Q: How does a binder cover a helical surface where methionines and aromatic rings lie among histidines and charged side chains? The target is a DUF1653 domain-containing protein from Novosphingobium sp. AP12, and the binder is an 89-residue minibinder.

Target: MAAPAAPDAITRDDRLMAAKALGYRSIEDATDYRNSSKQDREFADMCEWFSLHRMRHQAPRVPAAARWRHKKRGTEYEVVAVGELQMSSNMLVDGSSVVIYRGDDDRHWVRCEDEFHDGRFEKVETT

Starting binder: SSLSEESEVTLELSAKPNAVNHVNVGDYRIVAFFDKSLDRPFVYVFKKGNFKRPVKVRRATLERTDDVVRVRLEFRDGRKQLLRIRIRR

Computed backbone of the complex, before any changes:
Amino acid sequence: MAAPAAPDAITRDDRLMAAKALGYRSIEDATDYRNSSKQDREFADMCEWFSLHRMRHQAPRVPAAARWRHKKRGTEYEVVAVGELQMSSNMLVDGSSVVIYRGDDDRHWVRCEDEFHDGRFEKVETT
Amino acid sequence: SSLSEESEVTLELSAKPNAVNHVNVGDYRIVAFFDKSLDRPFVYVFKKGNFKRPVKVRRATLERTDDVVRVRLEFRDGRKQLLRIRIRR
């Protein structure tokens, strides 16, 4: 692998917001092959701008995450995220190991560890 | 009615991810969107045909009462625009 990694990633949400900001109904309409070169440039520019806005405001606004205490045990915890449980073939039972993963839309997902590694996911090379 | 004023333009924004609205005022395109992670709207002004960077306005004031945000803009060419952004929850 010879090429350096690109520093920016324009997300689907950036593209959707850009499309709406320019008056398109959808990303599909904004990327219609029949659009003019000027329209394509305007869409690309607006996509980049929304990505810059997101990155500028993505820096950890480390909120004081509320501390939560188990009333019976007395141990304290911080909520890291709220995510959606995904189950396809394995049931989640008490004591199950899980994988918590974040998509490009910043949504969090939870899946049984065995299911995450059952071949539906593959590791992506970073270099 | 007044001959010297700019009308108030109302923009509806839901408090949902990817909520965006826009209005054209003269040579400007005003884009308002709701940032879910910050739980607030943002307003940016672009010159039409050049969307790389928002333009700077001469003055901007923002007043929020509940889910209504009033933005008063004075553009560098002296034009004024009042926006009323209604956030729908």

A: It must bury the greasy groups while leaving polar ones with partners or water. This one presents three strands and their loops. Every structure and outcome here is computed, judged by a prediction model's interface score with no laboratory measurement. Each trial modifies the reference, the best design so far.

Q: What does A19->S/N24->D do?

A: Predicted affinity is essentially unchanged, so the start remains the reference. The pose shifts, but neither strand 2 position holds a lasting target contact before or after.

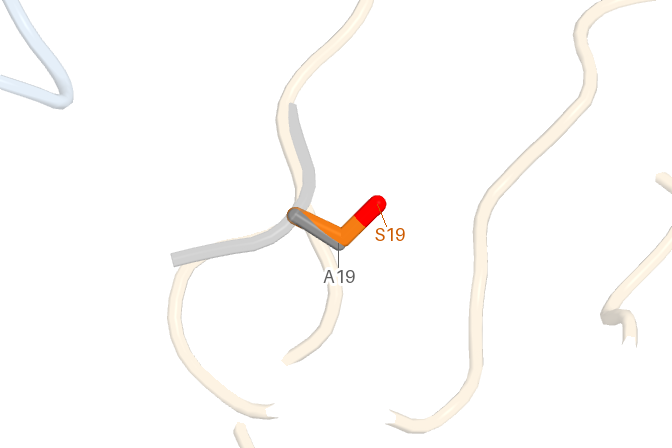
A19->S, with no target residue near enough to draw; close-ups show old side chains in gray, new ones in orange and target residues in blue. The close-ups each come from a single predicted structure, whose polar contacts are dashed; the text follows the consensus of the predictions, so the two can differ.

Q: And F33->N/K52->E?

A: That is predicted to bind worse. On strand 3, binder F33 lies against target M17, F50 and H53; asparagine keeps F50 and hydrogen-bonds to H53 but loses M17. Binder loop residue K52 meets target D45, which glutamate only grazes in the shifted pose. Lost nonpolar burial and charge repulsion are both plausible causes.

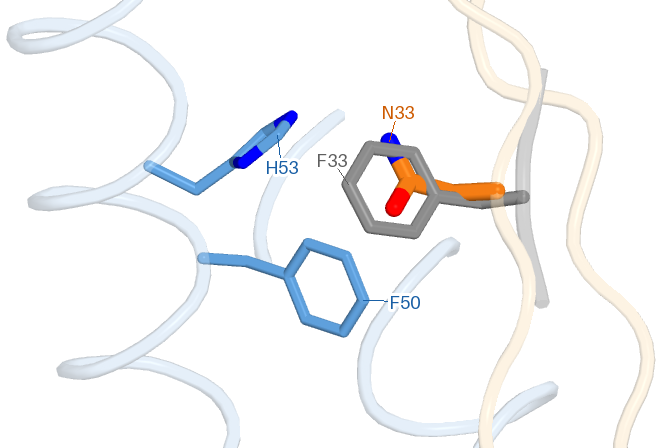
F33->N with target F50 and H53.

Q: How about N18->D/P54->G?

A: Predicted affinity decreases. As the pose moves, binder position 18 on strand 2 trades hydrogen bonds to target D13 and K20, and contact with M17, for a K20 salt bridge. Binder loop residue P54 rests on target W49, which glycine scarcely reaches. Losing the proline ring may matter, but the changes are not separated.

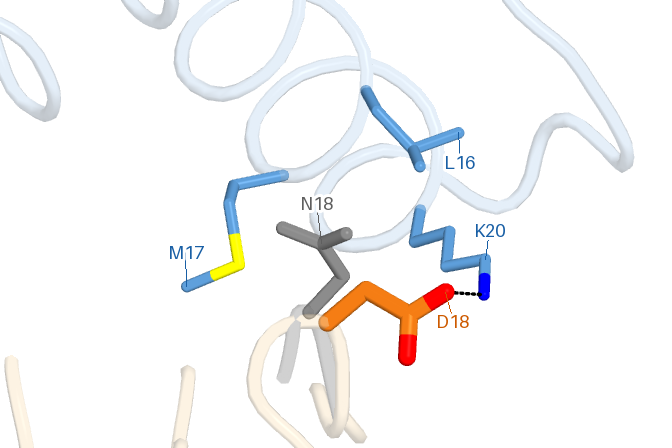
N18->D with target L16, M17 and K20.

Q: What happens with F42->N/Y44->I/F51->Y?

A: It roughly ties by the score and is not kept. On strand 4, binder N42 largely leaves target H53 and H57, while I44 keeps target W49 but loses H53. Binder Y51 retains phenylalanine's partners. New contacts in the shifted pose, including a salt bridge from binder K36 to target D13, may compensate.

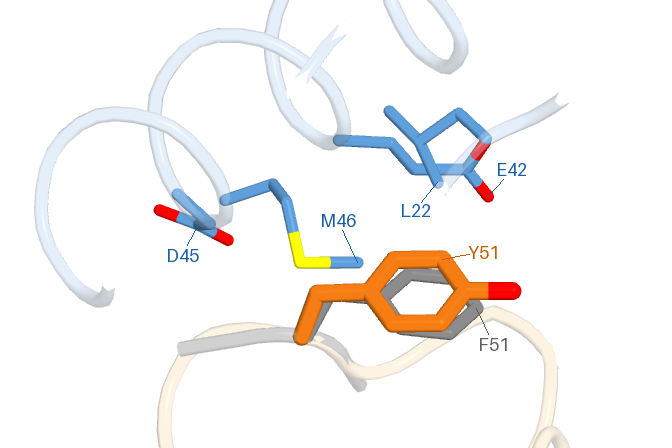
F51->Y with target L22, E42, D45 and M46.

Q: And Y44->F/F46->R/F51->K?

A: Predicted affinity decreases sharply, and the binder cannot be placed reliably. In the reference, these aromatics cover target L22, M46, W49 and H53. Putting charges against that largely nonpolar patch probably costs burial, and binder position 44 also loses its hydrogen-bonding hydroxyl.

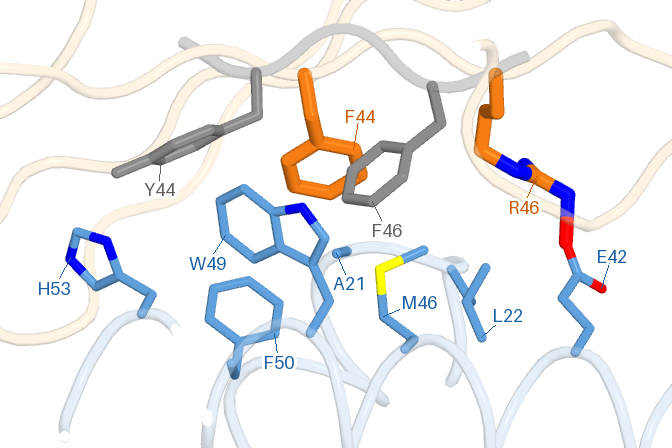
Y44->F/F46->R with target A21, L22, E42, M46, W49, F50 and H53.

Q: What about P17->T/F51->Y/R79->S?

A: This is predicted to bind better and becomes the reference. Binder loop residue Y51 touches target L22, E42 and M46, as phenylalanine does. Binder positions 17, in a loop, and 79, on strand 7, have no stable target partner either way. The pose shifts and binder N18 loses its hydrogen bonds, so the contacts do not explain the gain.

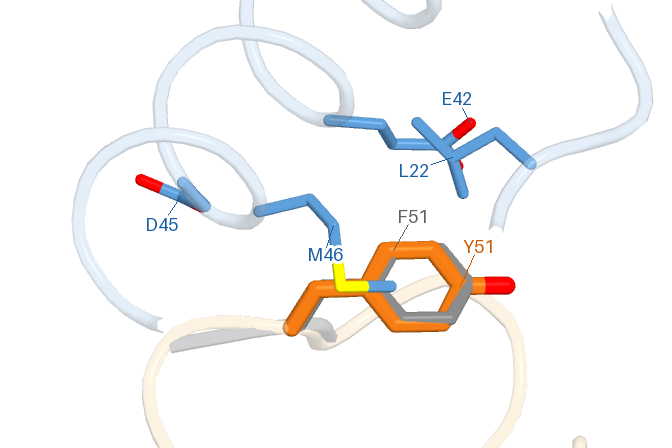
F51->Y beside target L22, E42, D45 and M46.

Q: How does A19->S/N50->K fare?

A: Predicted affinity increases, and both changes carry forward. The pose moves, yet neither binder position 19 nor loop position 50 engages the target consistently, before or after. The cause is unclear, and the earlier tie with A19->S involves a different background and companion change.

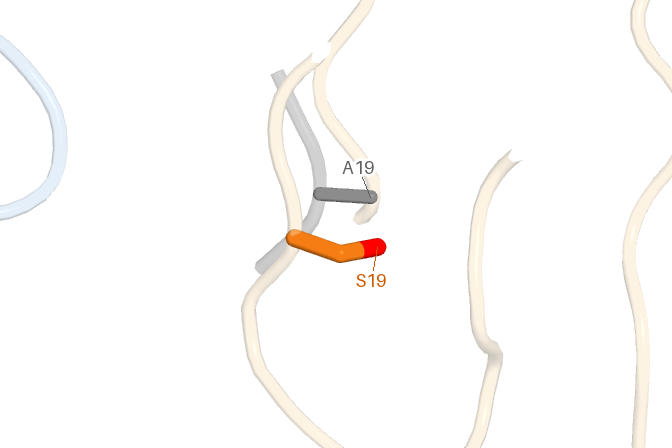
A19->S, with no target residue close enough to show.

Q: And R40->K alone?

A: It is level by the score, so arginine stays. This binder loop position keeps its positive charge, and neither side chain settles against the target.

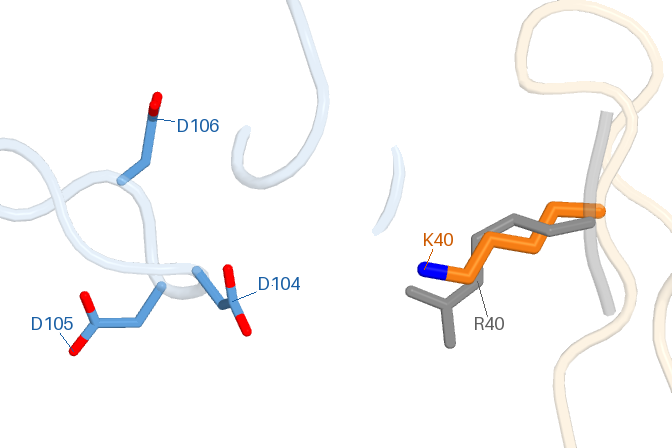
R40->K with target D104, D105 and D106.

Q: What does R29->Q do?

A: The variant is inferior by the score. From strand 3, binder R29 hydrogen-bonds to the backbone of target A21 and L22 and leans against L22. Glutamine keeps only the A21 bond. Arginine's reach and multiple donors probably suit the carbonyls at this helix end.

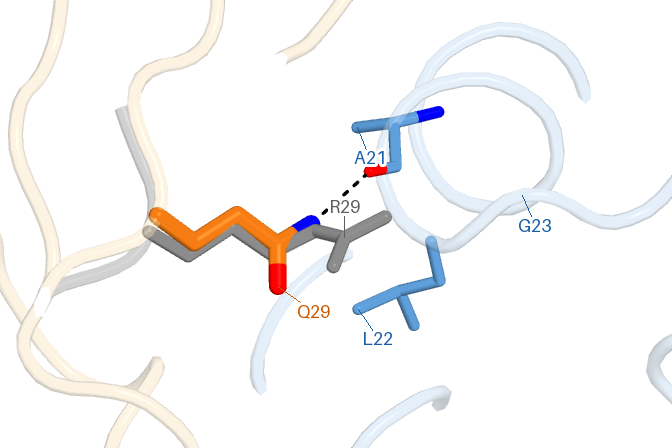
R29->Q with target A21, L22 and G23.

Q: What about Y44->G/K52->P?

A: It is predicted to bind far worse, with no dependable binding arrangement. Glycine removes the binder ring that meets target W49 and hydrogen-bonds to H53, while proline replaces the lysine beside target D45. Either could also disturb the binder's backbone, since glycine is poor in strands and proline restricts loops.

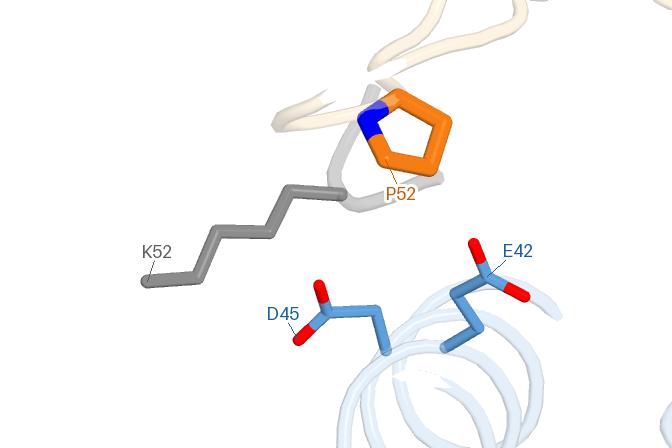
K52->P, overlaid on the reference pose, with target E42 and D45.

Q: And H22->L/Y51->K?

A: Predicted affinity decreases greatly, and the binder's placement becomes uncertain. In the reference, binder H22 on strand 2 touches target G23, and binder Y51 covers target L22, E42 and M46. Both trials with lysine at 51 fare badly, suggesting a ring suits that spot, though neither isolates it.

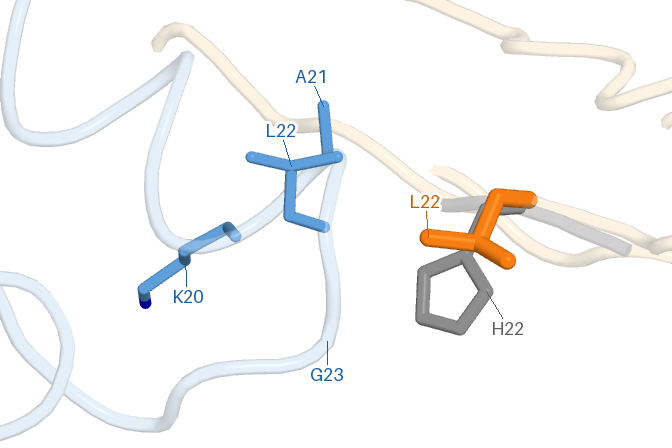
H22->L, overlaid on the reference pose, with target K20, A21, L22 and G23.

Q: How does R29->M/L38->F do?

A: It is far inferior by the score. Methionine still touches target L22 but cannot donate arginine's hydrogen bonds. In a binder loop, F38 keeps leucine's contact with target H57 and adds R61. The lost bonds fit the R29->Q result, although the bulkier loop residue may contribute.

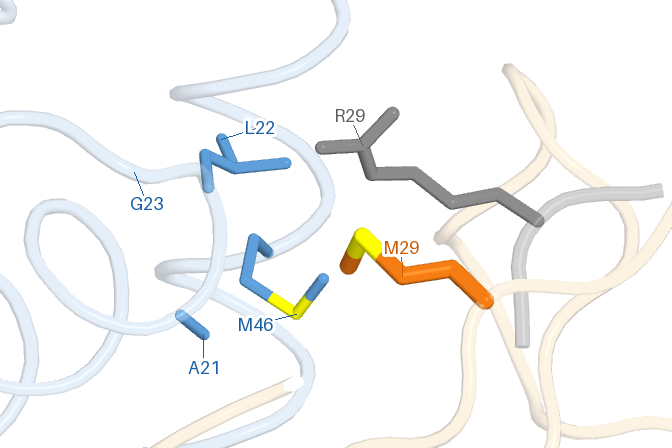
R29->M with target A21, L22, G23 and M46.

Q: What comes of F42->Y/Y44->H?

A: The pair is predicted to bind worse. Binder Y42 keeps target H53 and H57, while binder H44 stays on target W49 but loses the H53 hydrogen bond. The pose shifts, and binder D35 also releases target H53. Since the trial containing Y44->I ties without tyrosine's bond, that loss is an incomplete explanation.

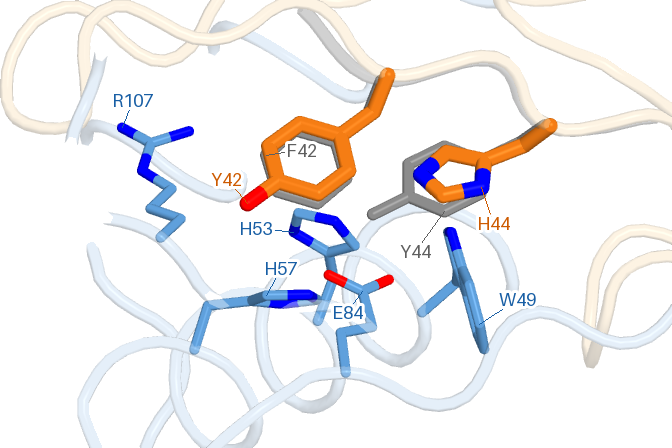
F42->Y/Y44->H with target W49, H53, H57, E84 and R107.

Q: And V31->I/F33->N/D35->S?

A: Predicted affinity decreases. On strand 3, binder I31 adds target M46 to valine's A21 contact. Binder N33 again gives up target M17, and loop residue S35 drops aspartate's bond to target H53. Both trials containing F33->N lose ground, which points to the ring without proving it.

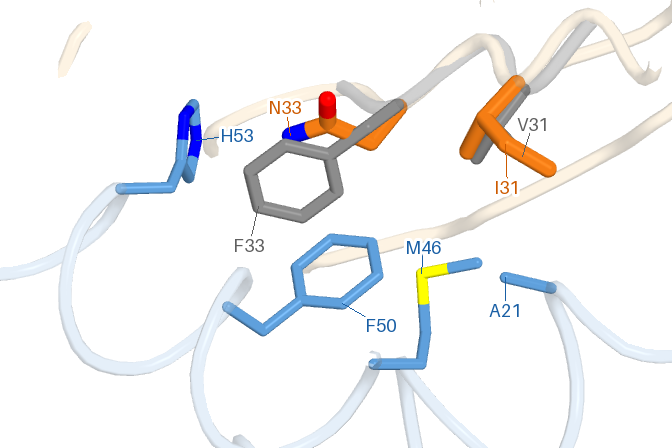
V31->I/F33->N with target A21, M46, F50 and H53.

Q: What does N18->G do?

A: Predicted affinity holds about steady, and the reference stands. Glycine loses asparagine's contact with target M17, while binder Y44 settles against target H53. The side chain at binder position 18 appears dispensable here.

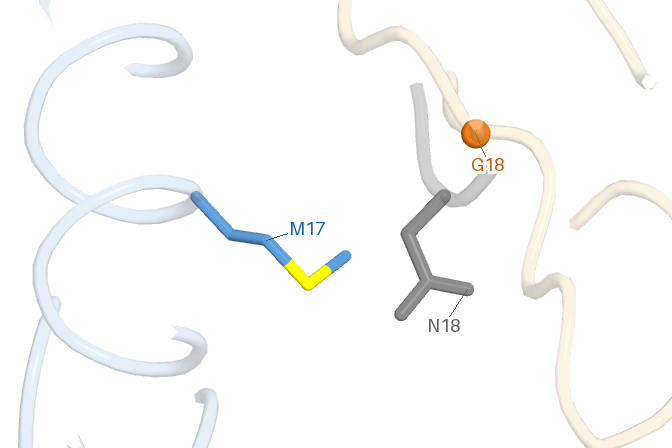
N18->G with target M17.

Q: And D35->G?

A: This is superior by the score and becomes the reference. The binder loop loses its hydrogen bond to target H53, and binder H22 and L38 also lose their contacts. However, binder F33 now reaches target W49, and binder Y44 lies against target H53. A smaller, more flexible residue may let those rings seat better.

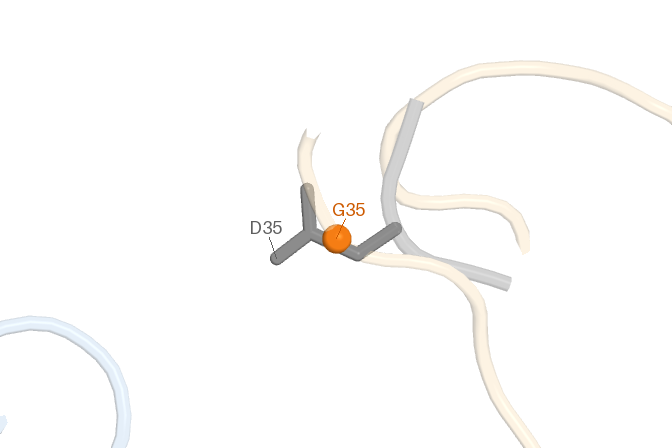
D35->G, with no target residue near enough to draw.

Q: Which design is best overall?

A: That one, carrying P17->T/A19->S/D35->G/N50->K/F51->Y/R79->S. It is predicted to bind far better than the start, with a confidently modelled interface.

Final binder: SSLSEESEVTLELSAKTNSVNHVNVGDYRIVAFFGKSLDRPFVYVFKKGKYKRPVKVRRATLERTDDVVRVRLEFRDGSKQLLRIRIRR

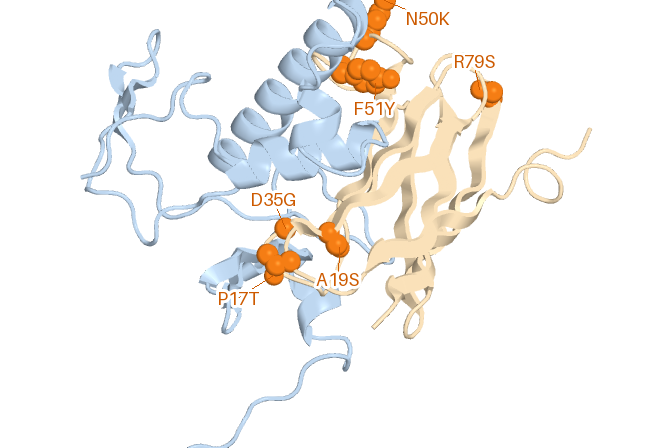
The final complex, with the target pale blue, the binder pale orange and side chains differing from the start as orange spheres.

Q: So what does this target want from a binder?

A: The predictions favor a broad nonpolar face. Binder F33, Y44, F46 and Y51 supply rings over target M17, L22, M46, W49, F50 and H53, while the small binder residues V20 and V31 cover target A21. Binder F42 meets the target histidines, although the rings at 42 and 44 are replaceable in one combination.

At the binder's edges, the predictions favor arginine at 29 for bonding to the target backbone, and glycine over aspartate at 35, both supported by single changes. Combined trials suggest keeping binder K52 near target D45 and binder P54 against target W49. They also argue, less directly, against asparagine at binder position 33, glycine at 44, and positive charges at 46 or 51.